Side-chain recognition between a minibinder and a ribosomal protein acetyltransferase

An arginine stood out in the site examined here. Projecting from a helix of the [ribosomal protein bS18]-alanine N-acetyltransferase of Alphaproteobacteria, it met a 92-residue minibinder in three ways: through a salt bridge, a hydrogen bond to the backbone, and nonpolar contact. Every structure and every effect on binding described below was a computational prediction, not an experimental measurement.

Target sequence: MNQLLRPLARADATAAAALHAMCFPDPWSVKSFEETFEDEAVRAHGFWLGEQLVSFAMTKEVAGEADLLTIATDPARRLHGYAAQLIGALIVELEGAGITRMTLEVAEDNRAARQLYVRFGFTEDGRRRRYYEAGRDTPVDAVLMSRHLGV

Starting binder sequence: NDYGDGEVLTDEEFARNFLKSAWDVVDWVEKFIKSDPTAEEIKEVIAYLEETIKIFKLLNRVLNNKFAEEFDELVSKKSELVAELKELLAQH

This is the structural model for those sequences.
Amino acid sequence: MNQLLRPLARADATAAAALHAMCFPDPWSVKSFEETFEDEAVRAHGFWLGEQLVSFAMTKEVAGEADLLTIATDPARRLHGYAAQLIGALIVELEGAGITRMTLEVAEDNRAARQLYVRFGFTEDGRRRRYYEAGRDTPVDAVLMSRHLGV
Amino acid sequence: NDYGDGEVLTDEEFARNFLKSAWDVVDWVEKFIKSDPTAEEIKEVIAYLEETIKIFKLLNRVLNNKFAEEFDELVSKKSELVAELKELLAQH
Repeated sequence: MNQLLRPLARADATAAAALHAMCFPDPWSVKSFEETFEDEAVRAHGFWLGEQLVSFAMTKEVAGEADLLTIATDPARRLHGYAAQLIGALIVELEGAGITRMTLEVAEDNRAARQLYVRFGFTEDGRRRRYYEAGRDTPVDAVLMSRHLGV
Repeated sequence: NDYGDGEVLTDEEFARNFLKSAWDVVDWVEKFIKSDPTAEEIKEVIAYLEETIKIFKLLNRVLNNKFAEEFDELVSKKSELVAELKELLAQH
């Protein structure tokens, strides 16, 4: 009965890897997801329609802060607001756990993701030069963004 | 962290996207209630609905309350479903 938004576990690693490969030119392996989902510092959530994983996101906690490791939505399911709901869910959960700051890195040319993060109150902290190369003619910067959580 | 394409949305397009998916979930929950669910399944859906009410209040604030009527209708419906599910759970 995995029909809606729920936590992901090791058993979900194959579905997560398949979806990640649909979204990114340099996808993580199934083994990488298996290890990541077993990490106690990692929180992962998936949005399911029936038995199909349509979107997921995950964070890793260090020292009272959480880094968004990845977020992916099935390209055939865009324009349904799953990424926005996942980011909202992560913010609510992390605030409830006492986490005070959320960070992420996003390709400078990913305008849709950057707009989403700005709407949720993320601001730019800096950049990593030429960080994203796979699937591109010219490398692009990673934009480093963060948001305060809670009070 | 990359999730998609390069399309930038208006506030209205952004709101319509998540409201559409939220109403699809409401429809799913209405069918779920009729599917003879187990007590554990009912508890999971209650927890999910209560969590999403918080998420949707956040989303309404992100949009500067421009769509408050649509969000309030959705939150009201989710609250009705939670109450119905709690009654169903009490029969288990």

This arginine, target Arg119, paired with binder Asp11, bonded to the backbone of binder Leu9 and lay against binder Phe14 and Val62. The binder approached with an N-terminal loop and two helices. Each candidate was made from the template, the best design up to that point, and was compared with it.

The first candidate changed Tyr48 to Ser and Ile55 to Val, both in the second helix, and ranked far higher than the starting design. The tyrosine had rested against target Leu5, whereas the serine hydrogen-bonded to that residue's backbone and touched target Leu4. The valine kept the isoleucine's contacts with target Gly88 and Ala89 and added Gln85. Elsewhere, binder Glu51 gained a hydrogen bond to target His45. Smaller side chains may have let the helix settle closer, although neither substitution was tested alone. This candidate became the template.

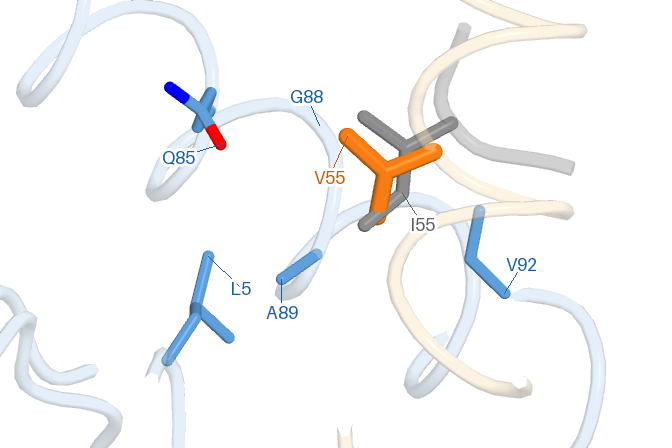
Ile55 to Val near target Gln85, Gly88 and Ala89, with the old side chain gray, the new one orange and target residues blue. Here and below, any dashes link polar atoms that lie close in one sampled model; the discussion ignores those that don't recur across predictions.

Changing Phe14 to Ile and Ser21 to Glu, in the first helix, was predicted to be strongly deleterious. The phenyl ring had spanned target Ala84, Leu116 and Arg119, but isoleucine reached only the arginine. The glutamate lay against target Tyr82, which the serine had only grazed, and backbone hydrogen bonds from binder Leu9 and Thr10 to target Gln115 and Arg119, respectively, disappeared. Loss of the ring, crowding by the glutamate or both could have been responsible. The template was retained.

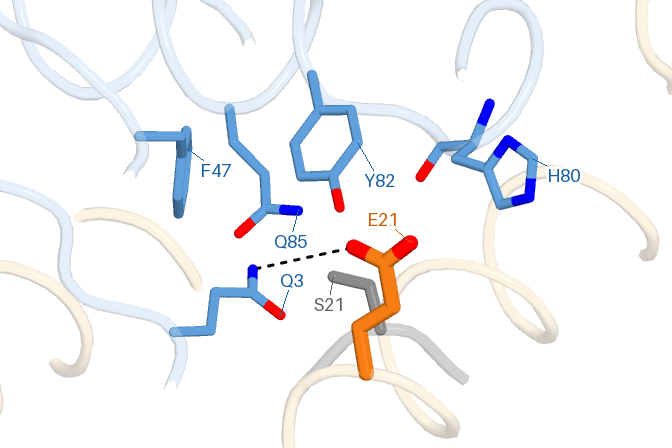
Ser21 to Glu, with target His80, Tyr82 and Gln85.

A candidate with Val45 to Trp and Glu51 to Leu, in the second helix, scored above the template. The valine had scarcely reached target Leu4, while the larger indole lay against both Leu4 and Asn2. Leucine gave up the glutamate's hydrogen bond to target His45 and instead met target Leu5, Ala89 and Val92. Better coverage of nonpolar surface probably accounted for their joint effect, and both substitutions were carried forward.

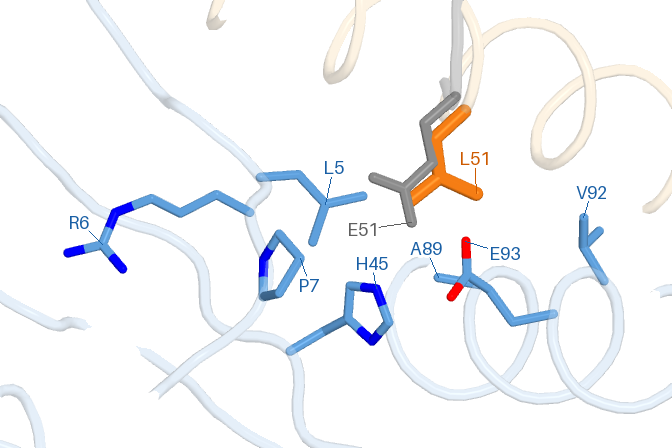
Glu51 to Leu among target Leu5, His45, Ala89 and Val92.

Phe18 to Asn, alone in the first helix, was predicted to be beneficial. Both side chains touched target Gly81, but the amide hydrogen-bonded to target Gln85, where the ring had merely rested. Nearby, binder Ser21 exchanged a hydrogen bond to target Gln3 for bonds to Gln85 and the His80 backbone. This patch appeared to suit a compact polar partner, and Asn18 entered the template.

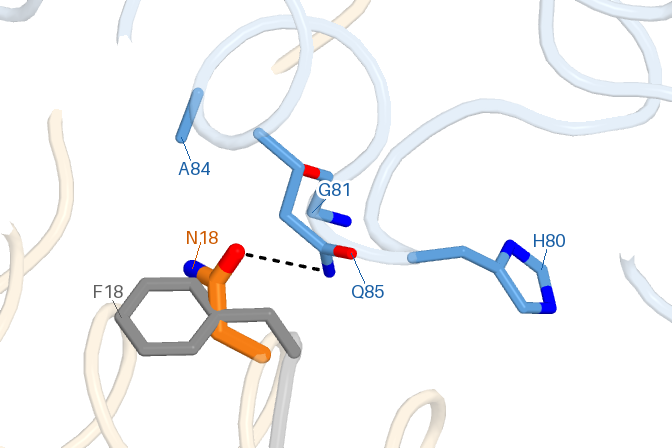
Phe18 to Asn beside target Gly81 and Gln85.

Asn1 to Met with Trp28 to Ser was predicted to be neutral and was not adopted. At the binder's tip, a glancing contact with target Ile71 became a hydrogen bond between backbones. In the first helix, the indole's contact with target Met1 and Asn2 gave way to hydrogen bonds from serine to the backbone of target Met1 and Gln3, perhaps an even exchange.

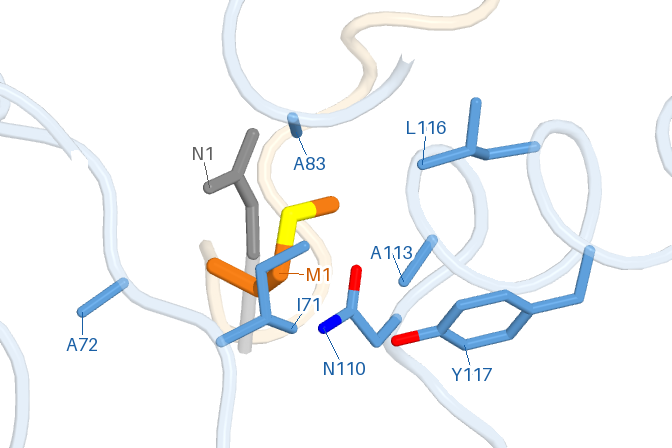
Asn1 to Met near target Ile71, Asn110 and Tyr117.

On its own, Asn1 to Met ranked level with the template. The methionine now touched target Glu105 and made no bond to Ile71, which suggested that the binder's tip had no settled position.

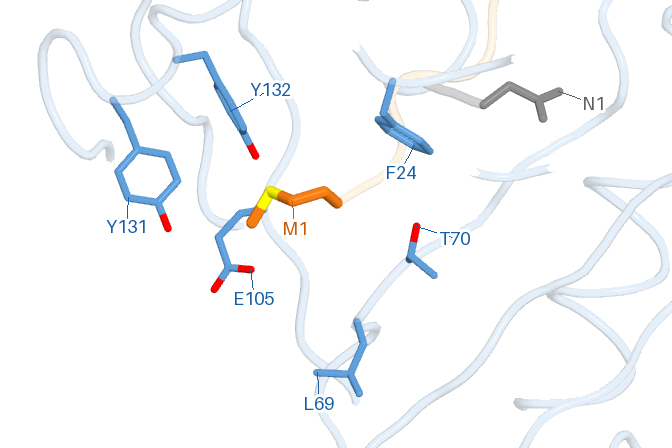
Asn1 to Met near target Glu105 and Tyr132, with the old binder laid onto the new pose.

Trp28 to Phe and Val62 to Leu were together predicted to be tolerated, without advantage. The smaller ring still covered target Met1 and Asn2. In the second helix, leucine kept the valine's contact with target Phe120 but not with Arg119. Binder Leu58 also lost contact with Phe120, while binder Glu44 gained a salt bridge to target Arg6, so gains and losses may have cancelled. The template stayed.

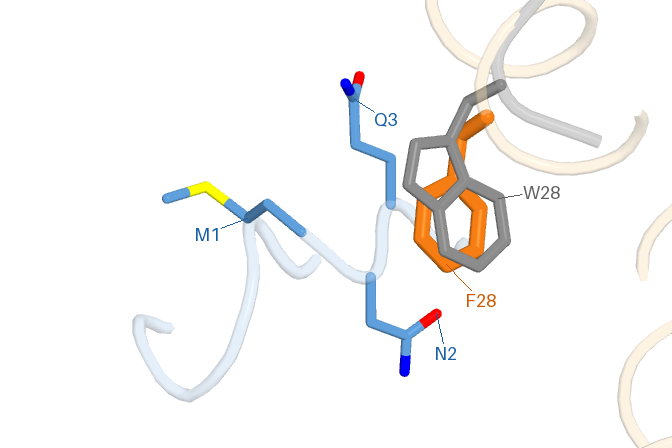
Trp28 to Phe beside target Met1, Asn2 and Gln3.

The candidate carrying Leu9 to Ile and Val62 to Lys scored about the same as the template and was set aside. Loop position 9 bonded to target Gln115 and Arg119 through its backbone, which isoleucine supplied equally well. The lysine still touched target Phe120 but brought its positive charge close to target Arg147, with no evident net penalty.

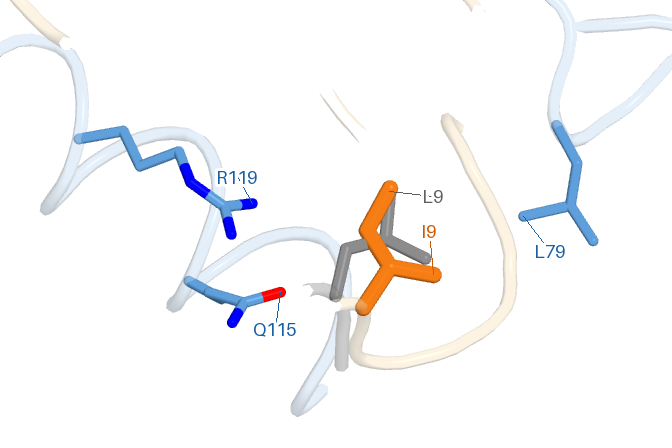
Leu9 to Ile, with target Leu79, Gln115 and Arg119.

Pairing Trp28 to Phe with Asn64 to Gly left the ranking essentially unchanged. Phenylalanine again preserved the contacts with target Met1 and Asn2, and binder position 64, in a loop, had no steady partner on the target in either form.

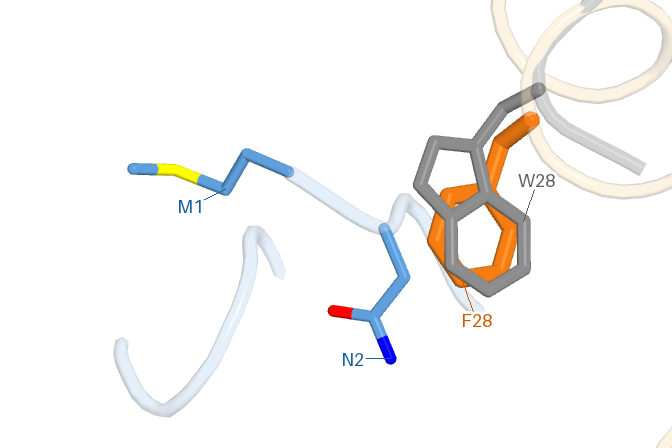
Trp28 to Phe against target Met1 and Asn2.

Asn1 to Leu with Asn17 to Met was also predicted to be neutral. The backbone of the new leucine bonded to target Tyr132. In the first helix, methionine extended the asparagine's contact with target Leu79 to His80 and Gly81. However, binder Asn18 lost its contact with Gly81 and binder Ser21 its bond to target Gln85, possibly offsetting the added surface. Neither substitution was kept.

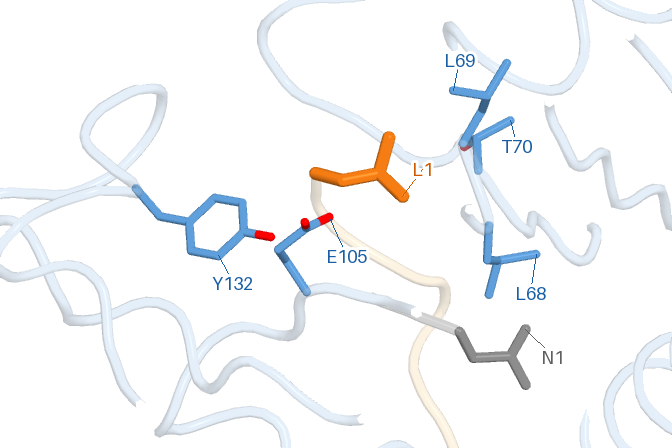
Asn1 to Leu near target Glu105 and Tyr132, with the old binder superposed on the new pose.

Asp5 to Glu, in the N-terminal loop, ranked alongside the template. The aspartate had only brushed target Arg78, and the longer acid skimmed further target residues, including Leu79 and Ala112, without engaging any firmly.

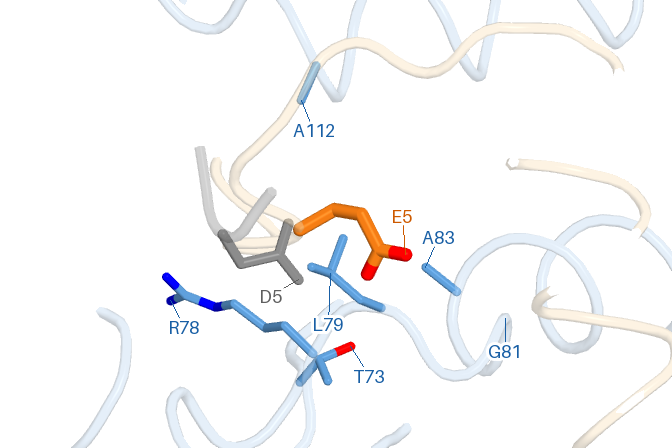
Asp5 to Glu near target Arg78, Leu79 and Ala112.

With Asn1 to Met and Trp28 to Phe combined, the binder was predicted to bind about as tightly as before. The methionine took yet another position, at the fringe of target Pro25 and Arg136, and the phenylalanine held contact with target Asn2 but not with the residue preceding it.

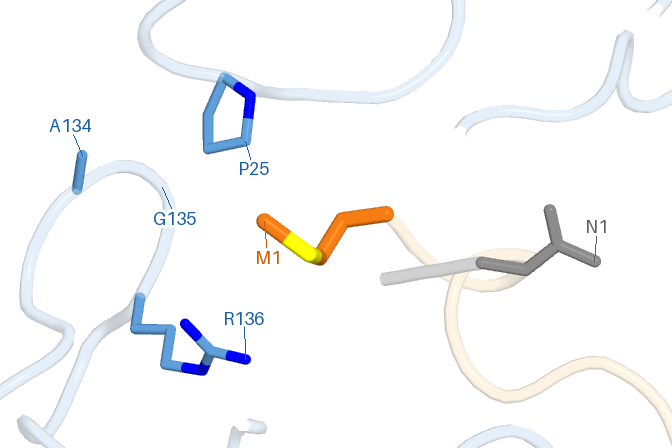
Asn1 to Met near target Pro25 and Arg136, with the old binder overlaid on the new pose.

Asn1 to Met together with Tyr3 to Phe scored on a par with the template, which again remained in place. The methionine leaned on target Leu68, and the ring at binder position 3, now lacking its hydroxyl, moved from target Cys23 to Phe24. The loop seemed able to trade partners at little cost.

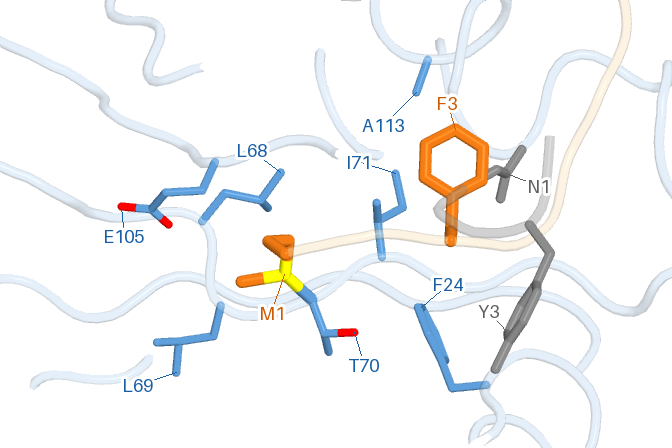
Asn1 to Met and Tyr3 to Phe near target Phe24 and Leu68, with the old binder laid onto the new pose.

Returning Asn18 to Phe while changing Trp28 to Glu was predicted to be damaging. The hydrogen bond from position 18 to target Gln85 vanished, as did those from binder Ser21 to Gln85 and the target's His80 backbone. The glutamate kept the contacts with target Met1 and Asn2 and added a bond to the Gln3 backbone. Because the opposite substitution at position 18 had helped on its own, the lost polar network was the likelier cause, though a contribution from the glutamate could not be excluded. The template kept Asn18 and Trp28.

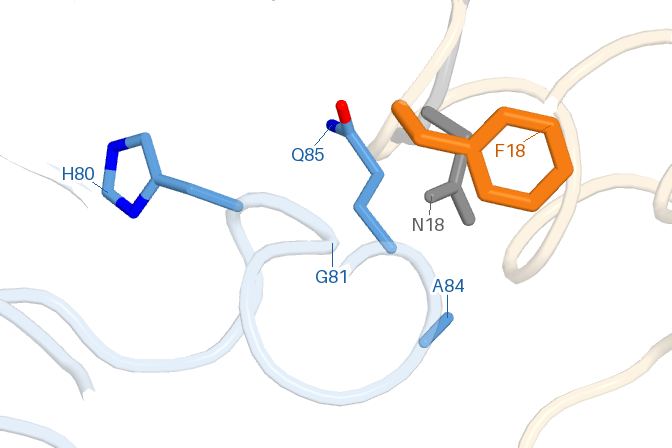
Asn18 to Phe, with target His80, Gly81 and Gln85.

Taken singly, Trp28 to Phe was predicted to be neutral. Either ring lay against target Met1 and Asn2, so the extra surface of the indole apparently added little.

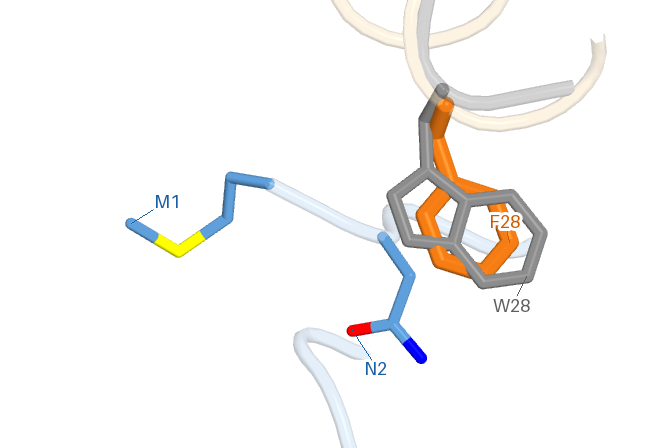
Trp28 to Phe next to target Met1 and Asn2.

Asp5 to Ala with Val25 to Arg ranked neither clearly higher nor lower. Alanine left the edge of target Arg78 and nestled against Ala112 and Ala113. In the first helix, arginine retained the valine's contact with target Gln3, reached Phe47 and hydrogen-bonded to Gln85. The contacts did not explain the lack of benefit, and the pair was not carried forward.

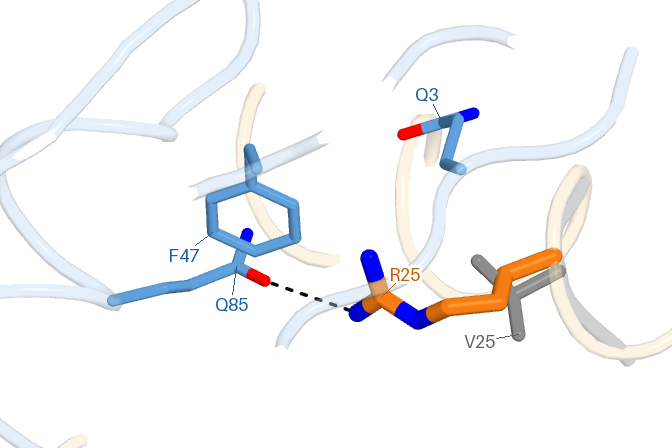
Val25 to Arg among target Gln3, Phe47 and Gln85.

Shortening Asn17 to Ala was predicted to be tolerated, with no gain. Contact with target Leu79 became marginal, which implied that the asparagine had contributed little there.

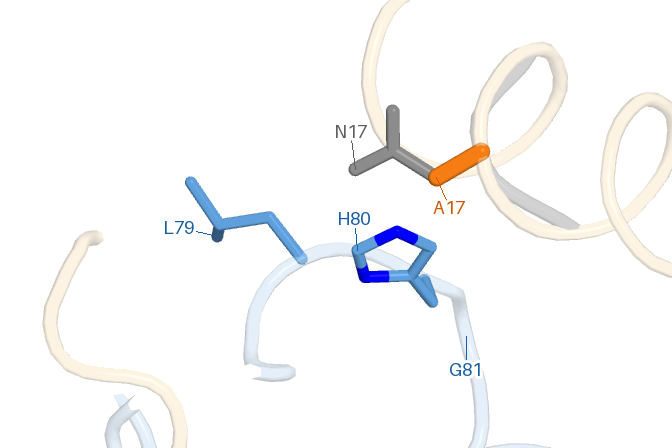
Asn17 to Ala beside target Leu79, His80 and Gly81.

A candidate with Asn1 to Tyr and Asp2 to Tyr scored much like the template. The backbone hydrogen bond from position 2 to target Asn110 was lost, and both rings made only faint contacts, the first near target Asn110 and Ala113 and the second near Cys23, Phe24 and Asn110. Neither appeared to find a pocket.

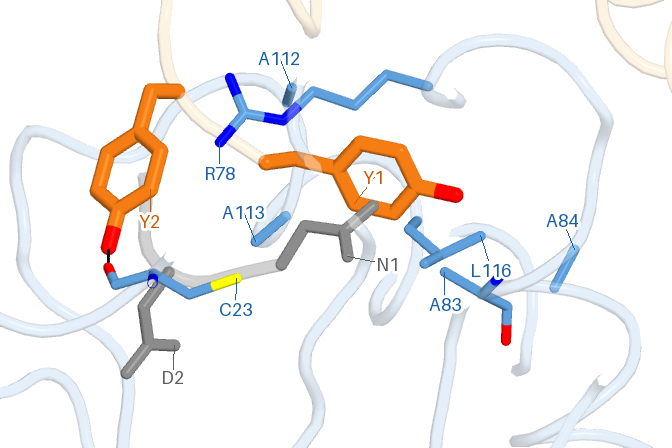
Asn1 to Tyr and Asp2 to Tyr, with target Cys23, Ala112 and Ala113.

The best design overall was therefore the template carrying Phe18 to Asn, Val45 to Trp, Tyr48 to Ser, Glu51 to Leu and Ile55 to Val. It ranked far higher than the start, and its interface was predicted with confidence.

Final binder sequence: NDYGDGEVLTDEEFARNNLKSAWDVVDWVEKFIKSDPTAEEIKEWIASLELTIKVFKLLNRVLNNKFAEEFDELVSKKSELVAELKELLAQH

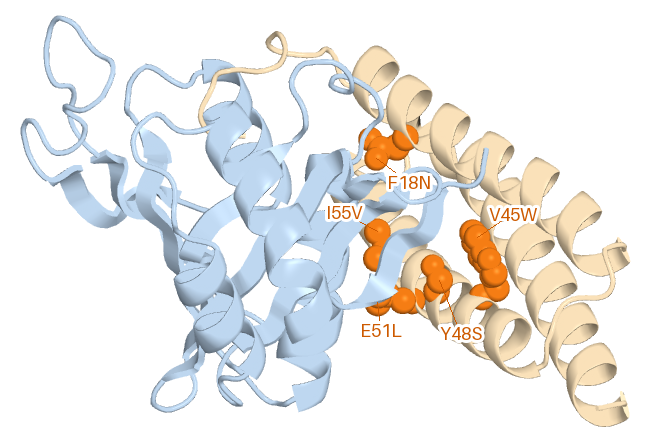
The final complex, with the target pale blue, the binder pale orange and side chains that differ from the start as orange spheres.

The predictions favored a binder that engaged this target mainly through its two helices. On the first, they favored an aromatic Phe14 against target Ala84, Leu116 and Arg119, and small polar residues at positions 18 and 21 bonding to target Gln85. Binder Asp11, never varied, and the backbone at position 9 held the arginine. On the second helix, they favored compact Ser48 and Val55 close to the target backbone, and hydrophobic Trp45 and Leu51 over target Leu4, Ala89 and Val92, each preference established only as a pair. Binder Leu58, Leu59 and Val62 covered target Phe120.

The predictions disfavored phenylalanine at binder position 18, and isoleucine at 14 combined with glutamate at 21. They were largely indifferent to the substitutions tried in the N-terminal loop and at positions 17, 25, 62 and 64, and to serine or phenylalanine at 28, even when those added contacts.